# Nanobody variants against ribosomal protein eL31

Target, large ribosomal subunit protein eL31 from Bilateria: MAPKKGEKKKGRSAINEVVTREYTINIHKRIHGISFKRRAPRALKEIRKFAVKEMGTPDVRIDTRLNKAVWAKGVRNVPYRMRVRLSRKRNEDEDSPNKLYTLVTYVPVTTYKGLQTVNVDEN

Starting nanobody: EVQLVESGGGLVQPGGSLTLSCAASGFSISDYYLAWYRQAPGKKRELVAFILDPGDTLYMDSVKGRFTISRDNAKNSVYLQMNSLRAEDTAVYYCAAFSVDSDRSSWGQGTLVTVSS

The two are predicted to dock like this:
């Protein structure tokens, strides 16, 4: 495959690198078969798991607005999909035991059509 | 009280092996993702390996194929099998637990591994 025709940028997101990406998560597929009374907590668990796997750090922190968006219609009526922003960030606190963590934030959208995984400049 | 206690560190020659253990008390590791971190002198603490579920592991590139993370929920413990050790693996190794349901984490106090001839 020619390098300039859609070759994916390998190594750009090395696990020590600060990076931000937006993803659309299919919540419905990830909670399939879970009882209605456990769907919202399980959706958050699956979002956290997704972030751990995508960003390569187990230290994942969920923004309050994302948490509220998952719970917005109660424990049973979770969104089918969610647009999220995953940011692997450097801990600036000298006392922090972990130098990198991932922040997961909510991206409100009116449609998911055509949305793809993208790198985001946080400026 | 929530505690993680590492053990199994020591002095080993290059090419040797060690098994690190981490025993959890005051909580069940079944609700946590488990990880090993290490901190070499003068360096920042870095992720070495983590385990989410059976078969869901991640390793830093320099330890792939040499180190194996595992968990035993019945013994409330997590392990790091370290083979083919190199001088660059010399560090204090920390066990860490990250909640699957919240932003909580717990850390051990570390166990020293020295790889030297």
């Amino acid at each position: 495959m020619a390098p300039k025709k859609g070759e994916k940028k390998k190594g750009r997101s090395a696990i020590n690198e600060v990076v931000t990406r937006e993803y659309t998560i299919n919540i419905h597929k990830r909670i399939h078969g879970i009882s209605f009374k456990r769907r919202a907590p399980r959706a958050l668990k699956e979002i956290r798991k997704f972030a751990v796997k995508e960003m390569g750090t187990p230290d994942v922190r969920i923004d309050t607005r994302l948490n509220k968006a998952v719970w917005a219609k109660g424990v049973r009526n979770v969104p089918y999909r969610m647009r999220v922003r995953l940011s692997r960030k450097r801990n600036e606190d000298e006392d922090s035991p972990n130098k990198l963590y991932t922040l997961v934030t909510y991206v409100p959208v009116t449609t998911y059509k055509g949305l793809q995984t993208v790198n985001v400049d946080e400026n | 009280e929530v505690q993680l206690v590492e053990s199994g560190g020591g002095l080993v020659q290059p090419g040797g092996s060690l098994t690190l253990s981490c025993a959890a008390s005051g909580f069940s590791i079944s609700d946590y993702y488990l990880a090993w971190y290490r901190q070499a002198p003068g360096k920042k603490r870095e992720l070495v390996a983590f385990i989410l579920d059976p078969g869901d592991t991640l390793y830093m590139d320099s330890v792939k194929g040499r180190f194996t993370i595992s968990r035993d929920n019945a013994k409330n413990s997590v392990y790091l099998q370290m083979n083919s050790l190199r001088a660059e693996d010399t560090a204090v190794y920390y066990c860490a637990a990250f909640s699957v349901d919240s932003d909580r984490s717990s850390w051990g106090q570390g166990t020293l591994v020295t790889v030297s001839s």

The site on eL31 combined a basic helical face (K45, R48, K49 and K53, around V52), a loop from G56 to D59, and the strand running on through I62. A second target loop contributed P97 and N98. The starting nanobody set CDR1 and CDR2 against the helix, reached the helix, first loop and strand with CDR3, and laid framework side chains over both loops.

All structures and outcomes here were computed, and none was measured in an experiment. Numbering is sequential along each chain and follows no antibody scheme.

## 1. D103E

The CDR3 edit D103E was predicted to diminish binding greatly. The aspartate had formed a salt bridge with the target's R48, rested against R61 and hydrogen-bonded to the backbone of I62. With glutamate, the nanobody could not be placed reliably. The charge was unchanged, so the extra methylene probably fitted this spot poorly.

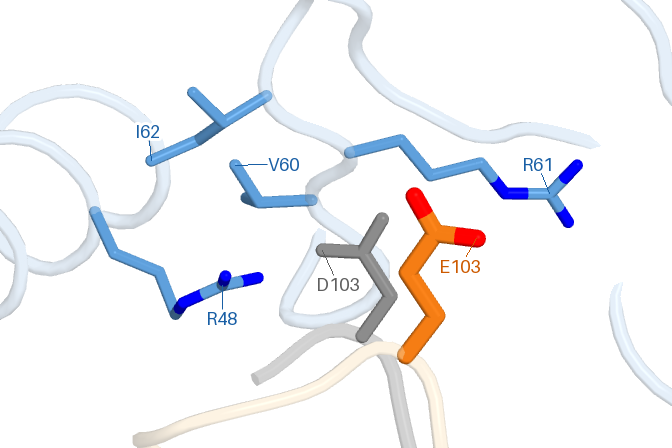
D103E, with the old side chain in gray, the new one in orange, and target residues R48, V60, R61 and I62 in blue. Dashes in these pictures mark polar contacts in a single prediction; the text goes by what most predictions agree on, which may be fewer bonds.

## 2. D56S and F98Y

With D56S and F98Y, predicted binding was far weaker than for the start. Serine gave up a salt bridge to the target's K53, while tyrosine added a hydroxyl to a ring lying against the target's P58 and D59. No dependable pose emerged, and either edit could have been responsible.

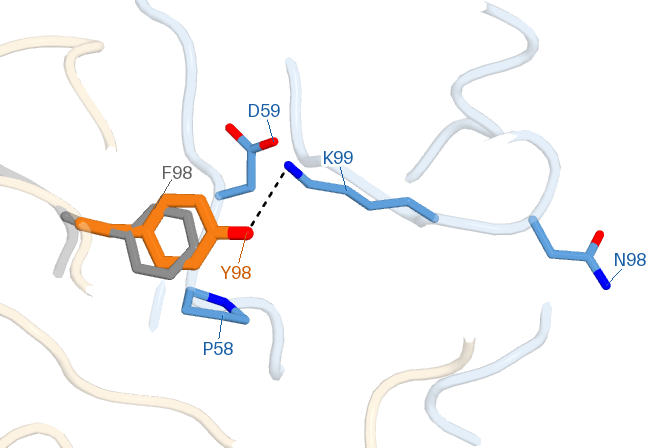
F98Y beside target residues P58, D59, N98 and K99.

## 3. D103N

D103N made the modelled interaction stronger, and this variant became the running best. Asparagine kept the contact with the target's R61 and the hydrogen bond to the I62 backbone, while a hydrogen bond replaced the salt bridge to R48. A negative charge was evidently dispensable here. The amide has nearly the same shape as the carboxylate but can also donate hydrogen bonds, which may suit a position next to target backbone.

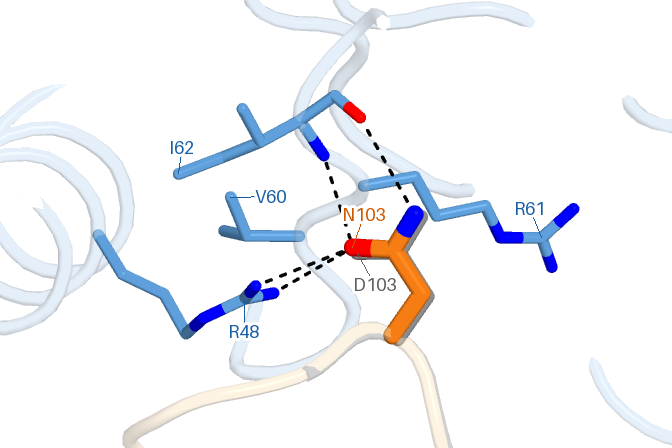
D103N among target residues R48, V60, R61 and I62.

## 4. P54G and D101K

Combining P54G with D101K left predicted binding much weaker than for the running best. The old contacts did not explain this, since P54 had no consistent partner and D101 only grazed the target's R48. The new pose was uncertain. Glycine may have loosened CDR2, or lysine may have been repelled by the basic helix.

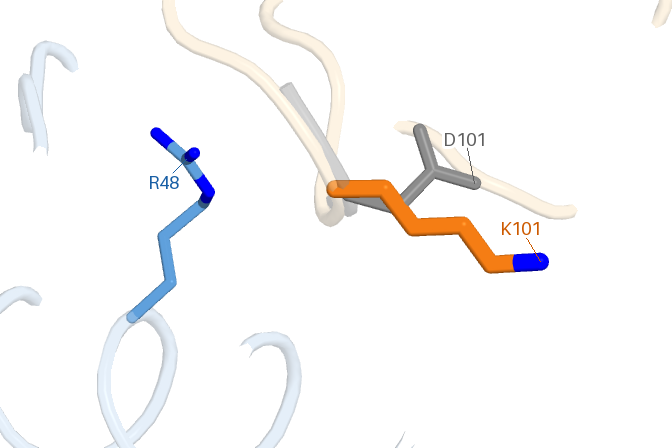
D101K near the target's R48, with the variant laid onto the earlier design's pose.

## 5. L52Q and P54Y

The CDR2 pair L52Q and P54Y weakened the modelled interaction sharply. Leucine had sat against the target's V52 and K53, and the variant had no convincing docked position. A polar amide may have been a poor substitute on that surface, though exchanging proline for a bulky tyrosine could also have disturbed the loop.

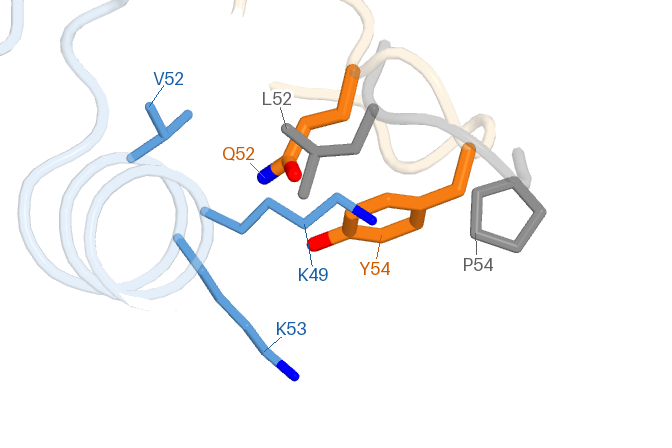
L52Q and P54Y facing target residues K49, V52 and K53.

## 6. Y33W and F50G

Y33W in CDR1 and F50G in CDR2 were together predicted to diminish binding severely. Y33 had leaned on the target's R48, K49 and V52, and F50 had covered its V52 and the stretch from G56 to P58. The variant could not be positioned with confidence. Glycine presumably left a hollow that the larger ring at 33 could not make up for.

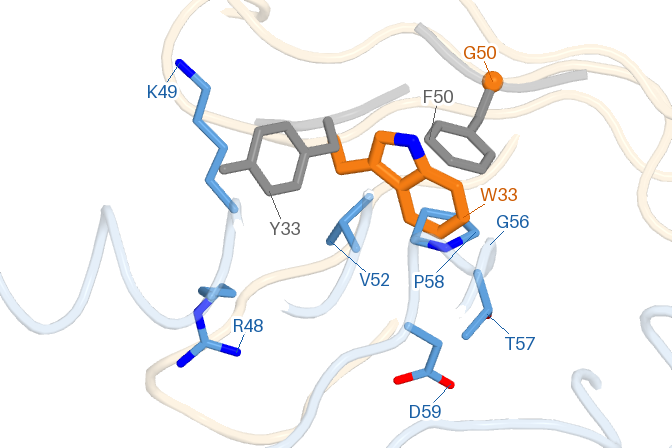
Y33W and F50G laid onto the earlier design's pose, with target residues R48, K49, V52 and G56 to D59.

## 7. Y33D and F98H

For Y33D with F98H, predicted binding was far weaker. The edits replaced the ring against the target helix with a small acid, and the ring against the target's P58 and D59 with a more polar one. Loss of nonpolar packing is a plausible cause, but there was no trustworthy pose in which to check it.

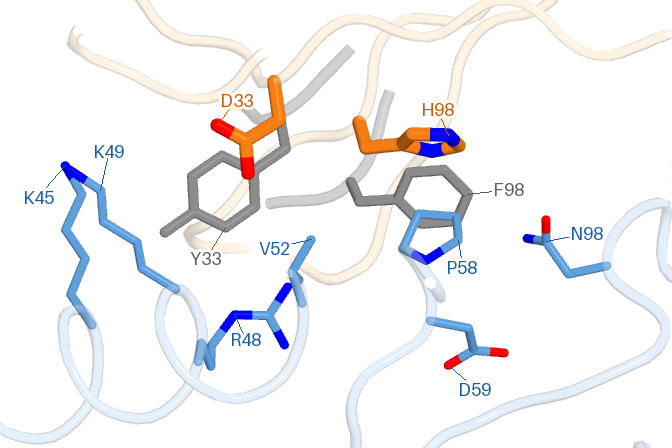
Y33D and F98H with target residues including R48, K49, V52, P58 and D59.

## 8. N103T

N103T alone made the modelled interaction much weaker. Asparagine had linked the target's R48 to the strand at R61 and I62, whereas threonine gave no well-defined complex. Threonine branches close to the backbone, and its hydroxyl probably could not span the same partners.

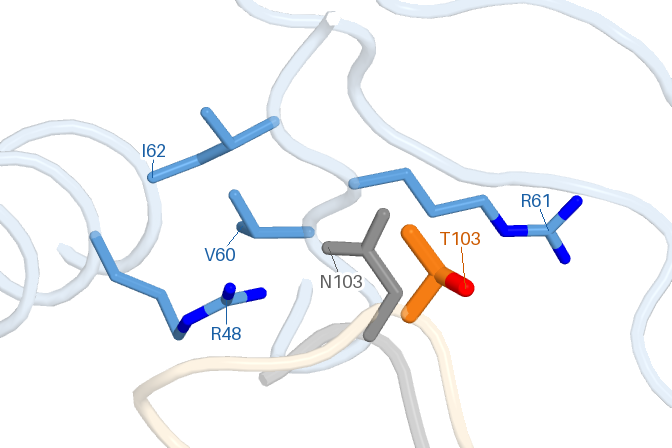
N103T laid onto the earlier design's pose, beside target residues R48, V60, R61 and I62.

## 9. P54D and D56I

P54D and D56I were jointly predicted to boost binding, and both were carried forward. The new aspartate lay at the fringe of the target's K49 and K53, while isoleucine surrendered the salt bridge to K53 and only brushed that lysine. These contacts did not readily explain the gain. Moving the acid from 56 to 54 may have placed it better against the positive helix.

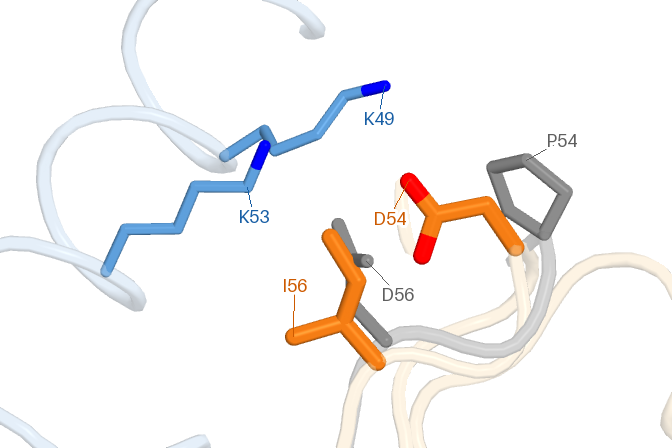
P54D and D56I near target residues K49 and K53.

## 10. L58R and D101Y

Adding L58R and D101Y gave stronger predicted binding and a new running best. Where D101 had skimmed the target's R48, tyrosine settled against P41 and K45. An aromatic ring suits both proline and the aliphatic stem of lysine. The binder's R58, like the leucine before it, made only glancing contacts, so tyrosine seems the likelier contributor, although neither edit was tried alone.

Elsewhere, the binder's Y33 gained contact with the target's P58, while F50 and L52 lost their packing against the target's T57 and K53, respectively.

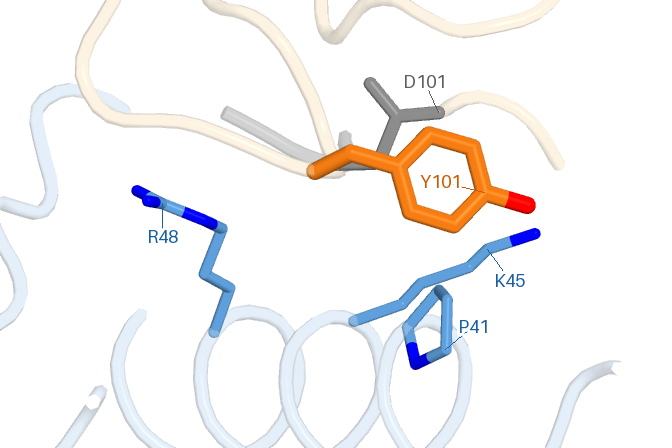
D101Y with target residues P41, K45 and R48.

## 11. Y33W and F98L

With Y33W and F98L, the modelled interaction got far weaker. Tryptophan lay along the target helix but lacked tyrosine's hydrogen bond to the K49 backbone and its contact with P58. Leucine still reached the target's P58 but no longer D59. Hydrogen bonds from the binder's R45 and V100 also disappeared, suggesting that the altered shapes unsettled the wider interface.

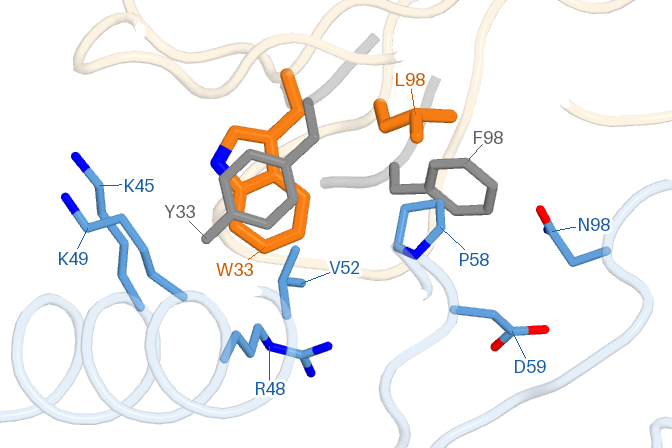
Y33W and F98L with target residues including R48, K49, V52, P58 and D59.

## 12. Y33D and F50L

Y33D paired with F50L was predicted to diminish binding. Aspartate hardly reached the target's V52, and leucine kept the target's P58 while losing V52 and G56. The backbone hydrogen bond from the binder's V100 to the target's R48 went too. The smaller side chains apparently could not cover the junction of helix and loop as the rings had.

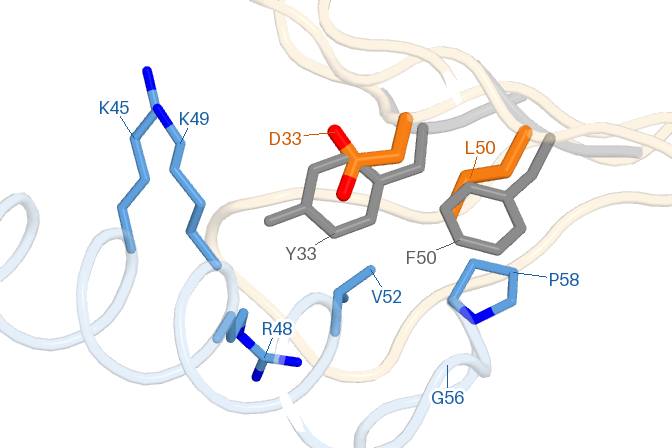
Y33D and F50L opposite target residues including K49, V52, G56 and P58.

## 13. F98M

F98M left predicted binding about the same, so the running best kept phenylalanine. Methionine lay against the target's P58 and D59, as the ring had. This suggests that a nonpolar side chain with enough reach can serve here without being aromatic.

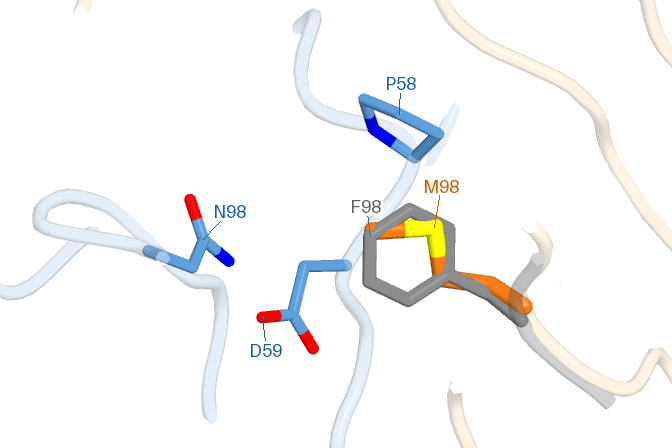
F98M beside target residues P58, D59 and N98.

## 14. L52F and V100I

L52F and V100I together weakened the modelled interaction. Isoleucine preserved valine's contacts with the target's K45 and R48, but phenylalanine lay on the target's V52 and K53, whereas leucine had touched K49. The binder's Y33 lost its hydrogen bond and its contact with the target's P58, perhaps because the new ring crowded it.

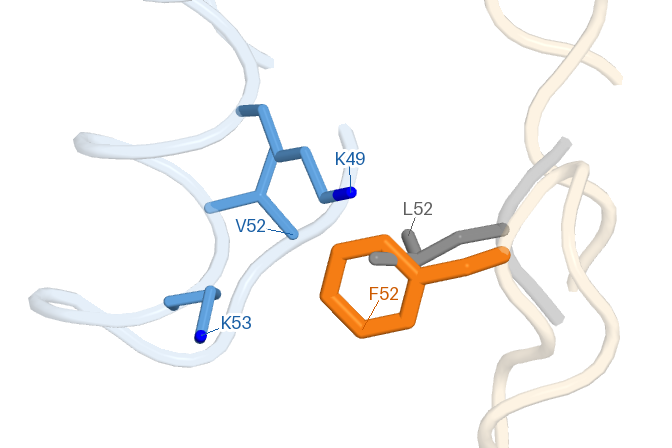
L52F against target residues K49, V52 and K53.

## 15. S102H

S102H made no appreciable difference to predicted binding and was not retained. This position hydrogen-bonded to the target's R48 through its backbone, which histidine also managed. The binder's R58 picked up a hydrogen bond to the backbone of the target's K53, without evident benefit.

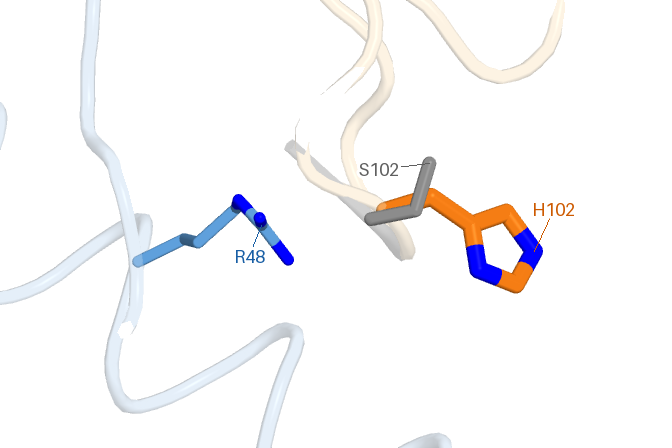
S102H next to the target's R48.

## 16. R58K

After R58K, the modelled interaction was essentially unchanged, and arginine stayed. It had only brushed the target's V52, K53 and G56, and lysine brushed G56 alone. With the charge conserved and so little contact, there was probably little at stake.

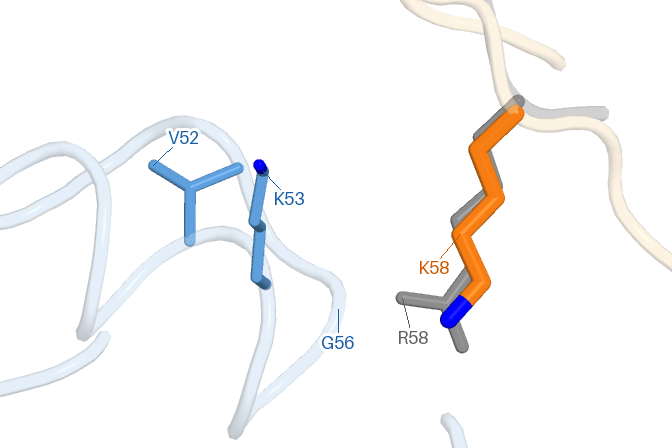
R58K near target residues V52, K53 and G56.

## 17. D54Y and Y101E

The variant carrying D54Y and Y101E had weaker predicted binding. In the running best, D54 now formed a salt bridge with the target's K49. Tyrosine replaced that with simple packing, and the binder's L52 lost its hold on the same lysine. Glutamate at 101 gave up the target's P41 and K45 and scarcely reached R48. An acid near this basic helix thus seems useful only where it can meet a partner.

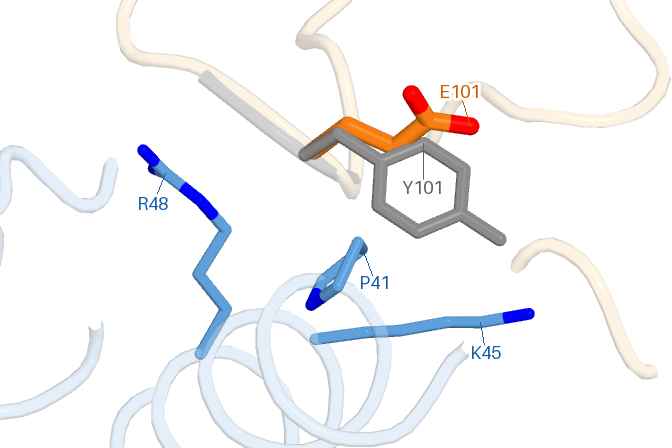
Y101E with target residues P41, K45 and R48.

## 18. F98K and N103Q

F98K with N103Q was predicted to diminish binding by a wide margin. Lysine made only faint contact with the target's P58 and D59, forming no salt bridge to the acid. Glutamine lost the hydrogen bonds to the target's R48 and I62, which, alongside D103E, suggests that the longer side chains fit badly at 103. Framework contacts also rearranged, with the binder's R45 losing its hydrogen bond to the target's P97.

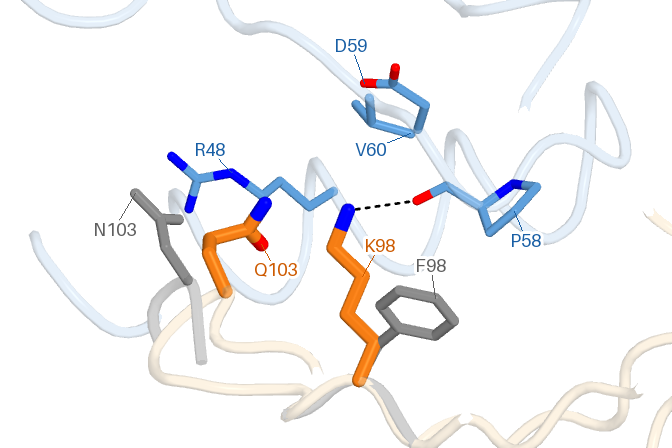
F98K and N103Q with target residues R48, P58, D59 and V60, the old binder laid onto the new pose.

## 19. Y33G and S102D

Y33G and S102D made predicted binding much weaker. Glycine removed the packing and hydrogen bond at 33, and position 102 lost its backbone hydrogen bond to the target's R48. The nanobody shifted, and its R45 came away from the target's P97. Its D53 and D54 found new salt bridges to the target's K49 and K53, which apparently could not compensate.

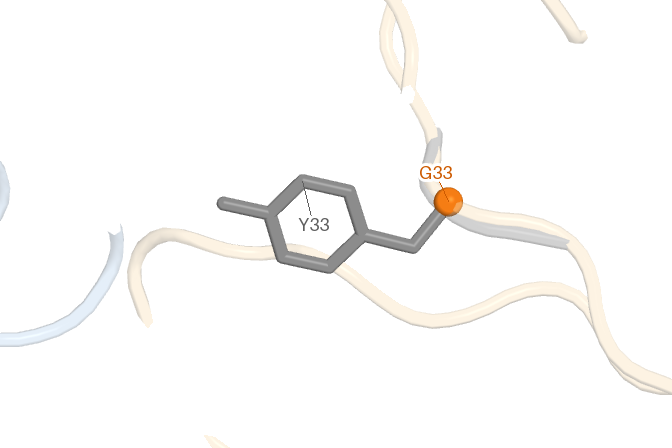
Y33G with the old binder laid onto the new pose and no target residue near enough to be drawn.

## What this target wants from a binder

The overall best was variant 10, which carried P54D, D56I, L58R, D101Y and D103N. Its interface was confidently modelled, and its predicted binding was far stronger than that of the start.

Its sequence: EVQLVESGGGLVQPGGSLTLSCAASGFSISDYYLAWYRQAPGKKRELVAFILDDGITRYMDSVKGRFTISRDNAKNSVYLQMNSLRAEDTAVYYCAAFSVYSNRSSWGQGTLVTVSS

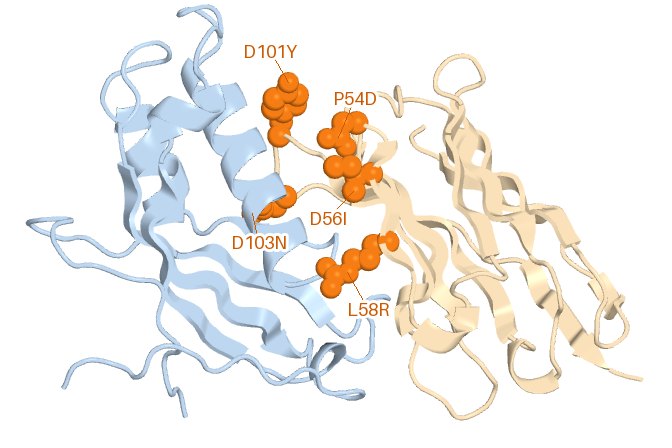
The whole final complex, with the target in pale blue, the binder in pale orange and side chains that differ from the start as orange spheres.

The predictions favored broad nonpolar cover over the target's V52 and P58. The binder's Y33 and F50 supplied it, with Y33 also hydrogen-bonding to the helix backbone, and phenylalanine or methionine at 98 extended it toward the target's D59. The unedited framework contributed as well, with L47 on the target's P58, and Y37, R45 and W107 on its P97–N98 loop.

In CDR3, they favored a compact polar group at 103 between the target's R48 and I62, with asparagine ahead of aspartate, and glutamate and threonine far behind. Binder positions 100 and 102 held R48 through their backbones. Along the helix, the preferred combination included tyrosine at 101 against the target's P41 and K45, leucine at 52, and acids at 53 and 54 paired with the target's K45 and K49.

Many edits came in pairs, so individual blame remains uncertain. With that caution, the predictions argued against replacing Y33, shrinking F50, making 98 more polar or lengthening 103, and against trading well-fitted packing for extra negative charge simply because the target is basic.